Interviewer: The target is a DUF1413 domain-containing protein from Bacillota: MIITSETSLSDLFEIAIKATKDLSPNEEFIVKDLFRGFEWNRIPKGNRTKLGSQFFTYVNSNKCENIIALGKTAQNQQRYKSTI

The starting binder is an antibody Fv: VH: QITLKESGPTLVKPTQTLTLTCSFSGFSLSTDDMAVGWIRQPPGKALEWLALIYDDDSKDHTTSLKTRLTISKDTSKNQVVLTMTNMDPVDTATYYCARILTGDGFPYFPYDIWGQGTTVTVSS VL: ELVLTQPPSVSAAPGQKVTISCSGSSSNIDLFLLSWYQQLPGTAPKLLIYDNNQRPSGIPDRFSGSKSGTSATLGITGLQTGDEADYYCGTFDFSHDESVFGGGTELTVL

Modelled complex:
Amino acid sequence: MIITSETSLSDLFEIAIKATKDLSPNEEFIVKDLFRGFEWNRIPKGNRTKLGSQFFTYVNSNKCENIIALGKTAQNQQRYKSTI
Amino acid sequence: QITLKESGPTLVKPTQTLTLTCSFSGFSLSTDDMAVGWIRQPPGKALEWLALIYDDDSKDHTTSLKTRLTISKDTSKNQVVLTMTNMDPVDTATYYCARILTGDGFPYFPYDIWGQGTTVTVSS
Amino acid sequence: ELVLTQPPSVSAAPGQKVTISCSGSSSNIDLFLLSWYQQLPGTAPKLLIYDNNQRPSGIPDRFSGSKSGTSATLGITGLQTGDEADYYCGTFDFSHDESVFGGGTELTVL
């Protein structure tokens, strides 16, 4: 799927979740890392923020058991870790 | 020091267009990852969200009022402007602007800094 | 559409504990980050709690938040007469791209 400025939040979320399947155990990441750099730059900042919040809520829900939230980076980005 | 202040008319007549300005300081909608929104409160009633504008000029509007609302920004003046067409007495309320920190994939924060509000009465 | 429902009023004596609930549709509220706002009479709302249970700097620890399933709760211990206010829960509904506030709860300290 080609990501554009018109790509829906639900599609972006599904892409992010699918990308987490390729993580190694104990690998740390931020949501931006789940996209190629040029893909991320196409996403409007409002949708980057909404995606970040949706992903954070998913990770902290009962529905996600393979990713944990860590602290934030110096640039205030939420970090995560794959538990397997 | 982060502050926001609402300005505009305190009395408008039915059918007129309301224009409100939010003037802020201590952050920038051109270089910082921020958004500014508008929330209103009719006398004795609950908070009602209206619209939000992000630093990249993307916008969200409440569905019920979307055709009546326009939100814009002037980053050189640190201002956000809300325009609401076809005013009616039921639109009498205190109007607040408020800030959200956004980010490059940050979790979405709530409205952390609010202006003092401006009261708009819609009456003949 | 997400609707956040709060009791219209609660009351308790000074020094007591009170809780204020915020309920959403069963499938939606567990996907959202909840916030709480205090609105003292004649003033703008003030952020008390964000991200379900986090306090901004300057908010005393007698204010607490939690979220479980379809419900969120604001807890206030050691009630003071200065806590008389309206309290609102809020979130962002990602399914509809809207901020949503609850109907508000009037706290009376008797």

How does it sit?

Designer: Its acidic residues pair with target K32, K45, R48 and K50, while nonpolar ones cover the helix around S53 and F56. H: and L: mark the heavy and light chains, each numbered sequentially; target residues have no prefix. All structures and binding effects here are computed rather than measured.

Interviewer: In CDR-H2, H:D56 hydrogen-bonds to the K45 backbone. True or false: H:D56→Y weakens binding.

Designer: False; predicted binding improves, making this the best design so far. The ring lies against K45 and G46, which may outweigh the lost bond, though contacts elsewhere also change.

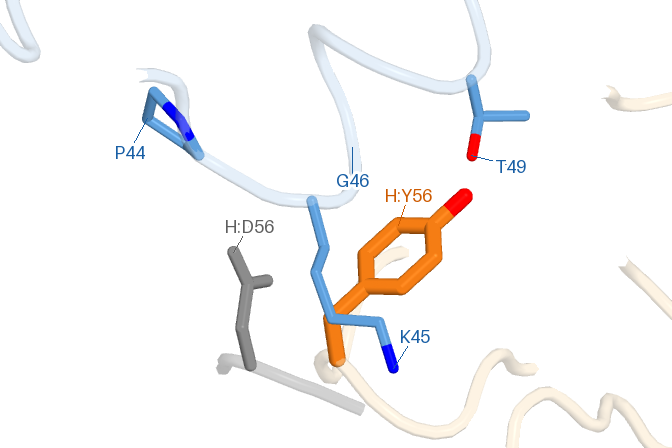
H:D56→Y near K45 and G46, with the old side chain gray, the new one orange and target residues blue. Only one of the repeated predictions is pictured each time, with dashes for its possible hydrogen bonds; a bond that most other predictions lack is treated as absent in the text.

Interviewer: In CDR-L1, L:D30 grazes N60 and L:L33 rests on F56. How does binding shift with L:D30→H and L:L33→M?

Designer: Downward, in the prediction. Histidine reaches T57 and methionine stays on F56, so the contacts don't explain the decline.

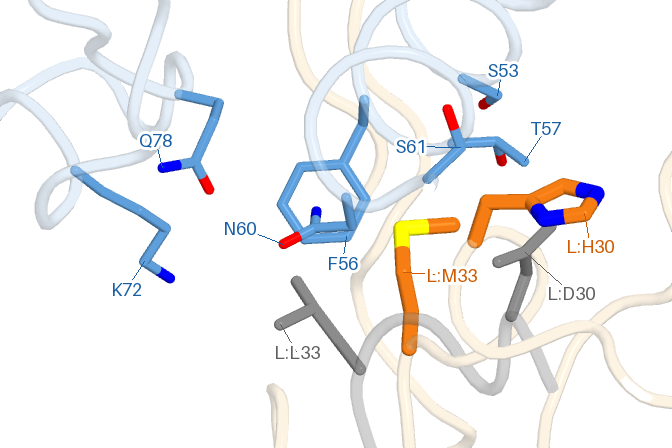
L:D30→H and L:L33→M near F56, T57 and N60.

Interviewer: H:Y56 covers K45 and G46, and L:D51 in CDR-L2 pairs with K72. Does H:Y56→I with L:D51→S improve or worsen binding?

Designer: Neither; it is predicted to be about neutral, and neither mutation is kept. Isoleucine has no steady contact and serine only brushes F56, but the pose shifts and other CDR-H2 residues meet K45 and G46, perhaps compensating.

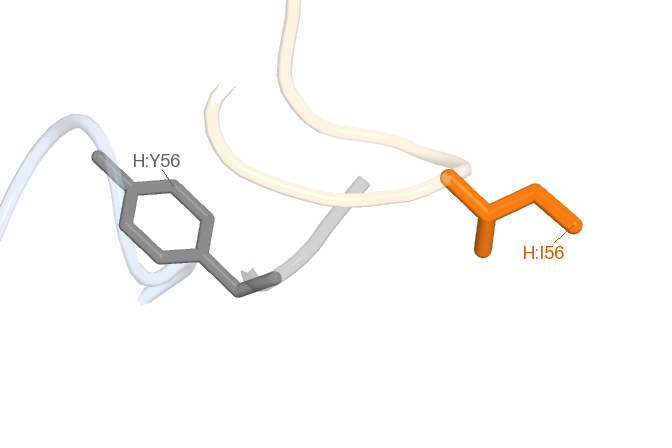
H:Y56→I, with the old binder laid onto the new pose.

Interviewer: L:F94 in CDR-L3 touches S53. How does L:F94→Y, with H:Y56→R beside K45 and G46, affect the bound state?

Designer: The modelled complex is destabilised. Tyrosine adds Q54 and T57, but arginine finds no lasting partner and H:D55 loses its K45 salt bridge. A positive charge may be unwelcome beside that lysine.

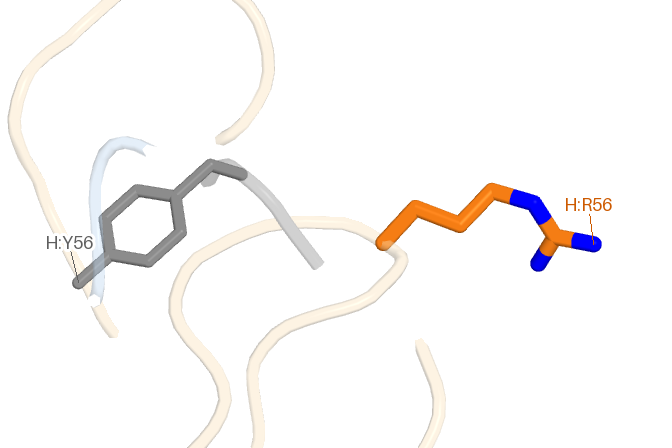
H:Y56→R, with the old binder overlaid on the new pose.

Interviewer: In CDR-H3, H:D104 hydrogen-bonds to W40 and pairs with R48. Would H:D104→I tighten or loosen the grip?

Designer: Loosen it, by prediction. Isoleucine touches both residues but makes neither polar bond, so nonpolar contact seems a poor substitute.

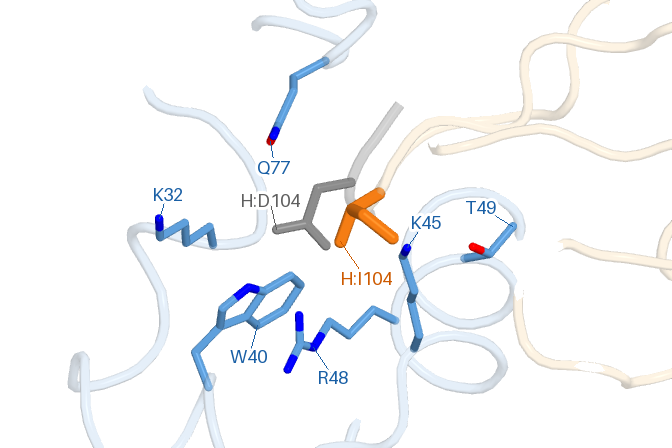
H:D104→I near W40 and R48.

Interviewer: H:D55 pairs with K45, H:Y56 covers K45 and G46, and H:D104 holds W40 and R48. Do H:D55→W, H:Y56→A and H:D104→L together leave affinity intact?

Designer: No, predicted affinity drops sharply. No reliable pose emerges, so blaming the removal of two acids from a basic surface is only a guess.

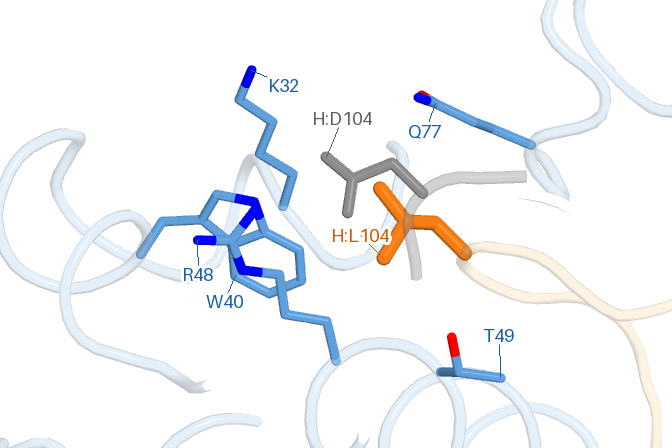
H:D104→L near K32, W40 and R48.

Interviewer: H:Y108 in CDR-H3 grazes K72, and L:F32 in CDR-L1 has no steady contact. True or false: H:Y108→Q and L:F32→L, with H:Y56→D beside K45, weaken binding.

Designer: True, it is predicted to bind less well. The pose shifts, aspartate regains the K45 backbone, glutamine's backbone bonds to S53, and leucine brushes T57. No single cause stands out.

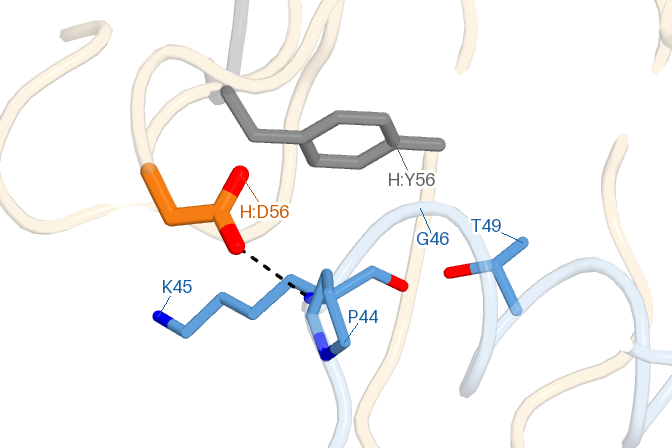
H:Y56→D near K45 and G46.

Interviewer: How does binding shift with H:Y108→R alone, replacing that glancing contact with K72?

Designer: The computed shift is downward. Arginine settles on nothing, and L:D51 no longer lies against K72, which may contribute.

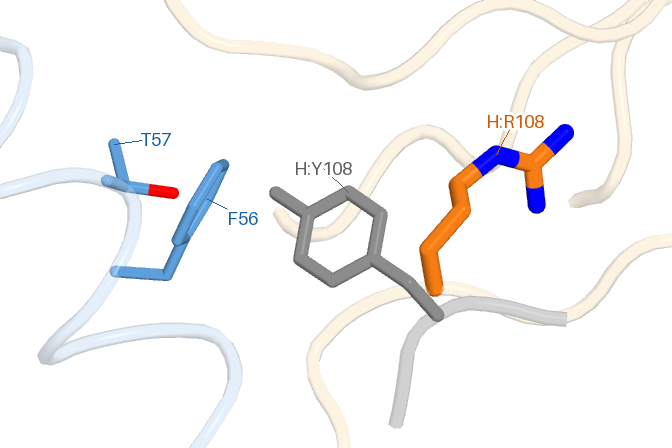
H:Y108→R near F56 and T57.

Interviewer: H:F106 in CDR-H3 sits against F56, K72 and Q78, while L:L31 in CDR-L1 lacks a steady partner. Do H:F106→Y and L:L31→N, with H:Y56→D beside K45, improve or worsen binding?

Designer: They greatly improve predicted binding, and all three carry forward. In a shifted pose, H:Y106 meets N76, H:D56 bonds to the K45 backbone, and L:N31 skims S53, Q54 and T57. H:Y54 also settles on K45 and G46, and H:D60 regains K50. The new fit may explain the gain, but no one mutation can take the credit.

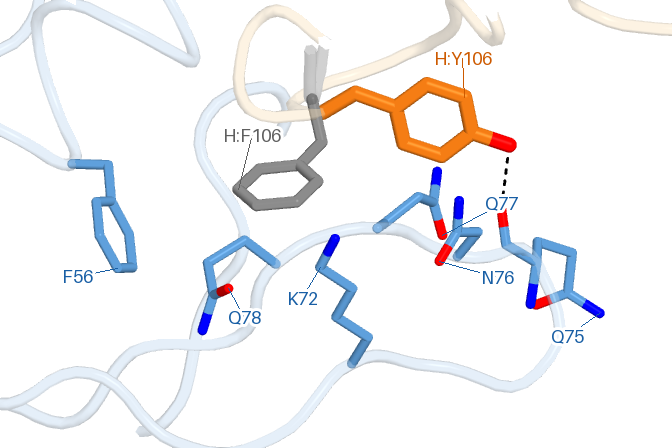
H:F106→Y near F56, K72, N76 and Q78.

Interviewer: H:Y54 in CDR-H2 now covers K45 and G46. What is the impact of H:Y54→T on the bound state?

Designer: It is predicted to be destabilised. Threonine hardly reaches either residue, probably being too short to replace the ring, and L:D97 loses its K50 salt bridge.

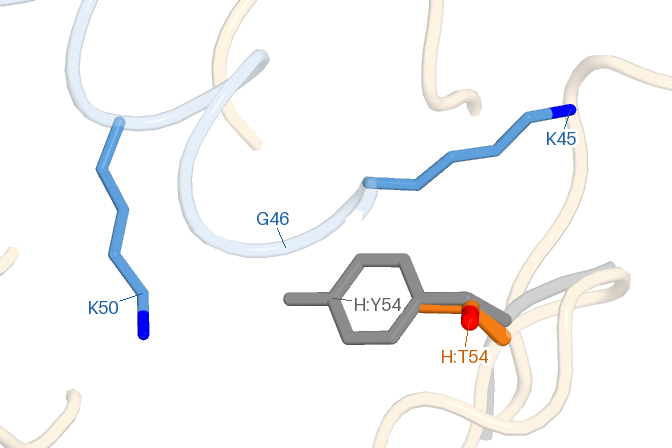
H:Y54→T near K45, G46 and K50.

Interviewer: L:F32 now rests on target residues L9 and Q54. Would L:F32→Y tighten or loosen the grip?

Designer: The modelled grip loosens greatly. Tyrosine merely brushes T57, and the bonds from L:L33 to S53 and L:D51 to K72 disappear. The added hydroxyl may fit poorly beside the target's leucine.

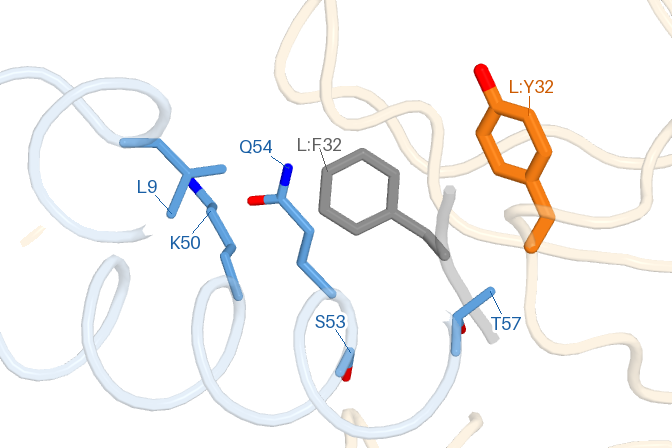
L:F32→Y near target L9, Q54 and T57.

Interviewer: H:D60 in CDR-H2 forms a salt bridge with K50. Does H:D60→Y leave affinity intact?

Designer: No, expected affinity falls steeply. Tyrosine lies against G46 instead, which apparently cannot replace the charge pair.

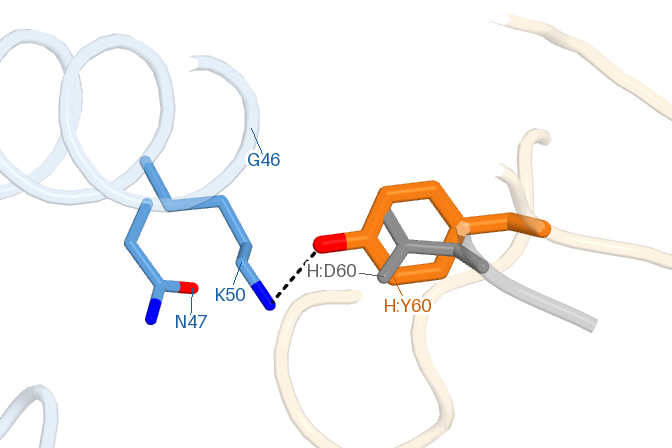
H:D60→Y near G46, N47 and K50.

Interviewer: H:D104 now pairs with K32 and R48 and bonds to W40 and Q77. True or false: H:D104→W, with H:Y54→S beside K45 and G46, binds less well than the best design so far.

Designer: True, far less well in the prediction. Tryptophan touches the same residues without the polar bonds, and serine scarcely reaches G46. Both losses plausibly matter, given the earlier single mutations at these positions.

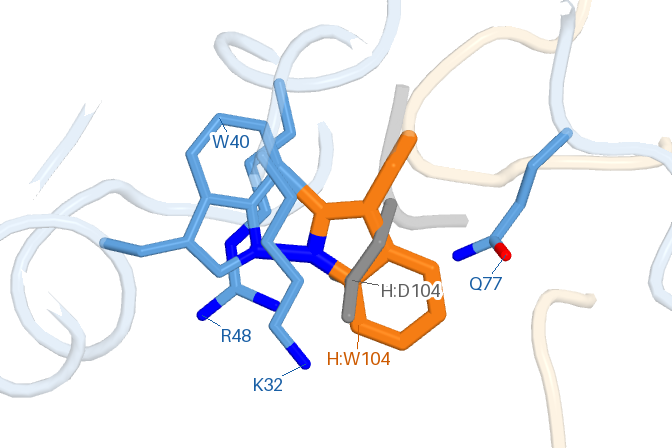
H:D104→W near K32, W40, R48 and Q77.

Interviewer: In CDR-H3, H:G105 skims V31, W40, G52 and Q78. H:Y108 now lies on T49 and K50, with a backbone bond to T49. How does binding shift with H:G105→D and H:Y108→R?

Designer: Predicted binding shifts upward, and both are kept. Aspartate touches Q77 and bonds to the Q78 backbone, while arginine touches N76 and bonds to the A74 backbone. These gains seem to outweigh H:D104 losing K32 and its W40 hydrogen bond. Arginine alone fared worse at an earlier step, so its value probably depends on the new aspartate or the changed pose.

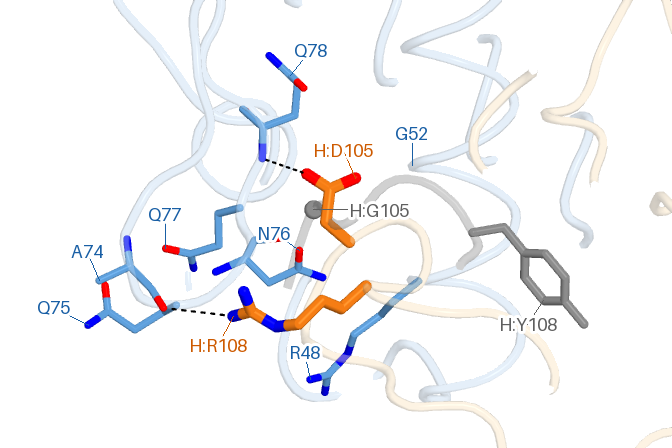
H:G105→D and H:Y108→R near A74, N76, Q77 and Q78.

Interviewer: H:T102 in CDR-H3 touches T49, and its backbone bonds to N76. Does H:T102→Y improve or worsen binding?

Designer: It worsens predicted binding severely. Tyrosine reaches K45 and T49, but the loop loses hydrogen bonds to A74, N76 and Q78, suggesting that the bulky ring displaces it.

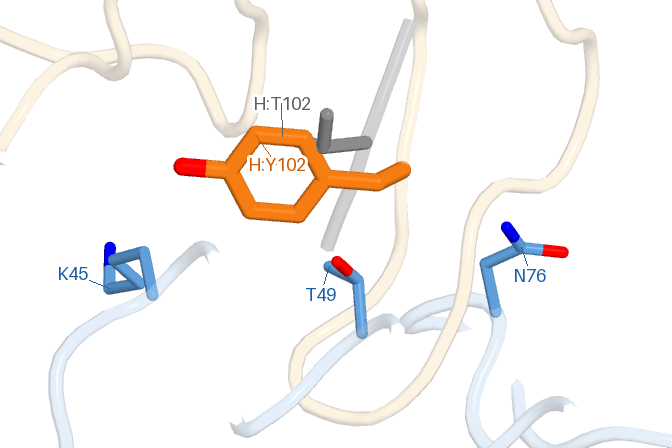
H:T102→Y near K45, T49 and N76.

Interviewer: H:R108 holds A74 and N76, and L:L33 holds S53 and F56. How would you characterise the bound state with H:R108→F and L:L33→M?

Designer: Destabilised, as modelled. Methionine keeps leucine's contacts, but phenylalanine only grazes T49 and S53, and hydrogen bonds to A74, N76 and Q78 are lost. That points toward the missing arginine, although methionine also appeared in an earlier losing pair.

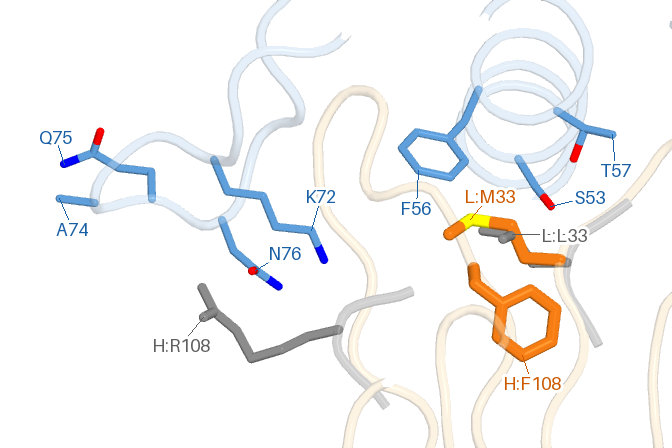
H:R108→F and L:L33→M near S53, F56, A74 and N76.

Interviewer: Which design comes out best overall?

Designer: The one carrying H:G105→D, H:F106→Y, H:Y108→R and L:L31→N, with H:D56 restored. It has a confidently modelled interface and is predicted to bind far better than the start: VH: QITLKESGPTLVKPTQTLTLTCSFSGFSLSTDDMAVGWIRQPPGKALEWLALIYDDDSKDHTTSLKTRLTISKDTSKNQVVLTMTNMDPVDTATYYCARILTGDDYPRFPYDIWGQGTTVTVSS VL: ELVLTQPPSVSAAPGQKVTISCSGSSSNIDNFLLSWYQQLPGTAPKLLIYDNNQRPSGIPDRFSGSKSGTSATLGITGLQTGDEADYYCGTFDFSHDESVFGGGTELTVL

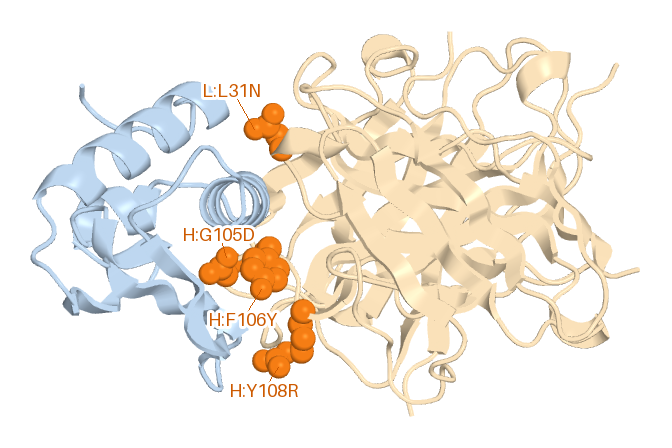
The final complex, with the target pale blue, the binder pale orange and side chains that differ from the start as orange spheres.

Interviewer: What does this target want from a binder?

Designer: The predictions favor acids facing its basic residues: H:D33, H:D55 and H:D56 around K45, H:D60 at K50, and H:D104 at R48. They also favor the ring of H:Y54 over K45 and G46, and phenylalanine at L:F32 against target L9, with L:L33 covering S53 and F56.

In CDR-H3, they favor a compact H:T102 alongside H:D105, H:Y106 and H:R108, which hydrogen-bond along A74 to Q78 while the tyrosine ring rests on F56. Those three gained their places only in combinations, so their separate worth is uncertain.

The predictions argue against trading H:D60 or H:D104 for nonpolar or aromatic side chains, shortening H:Y54, adding a hydroxyl to L:F32, or replacing H:T102 with a large ring.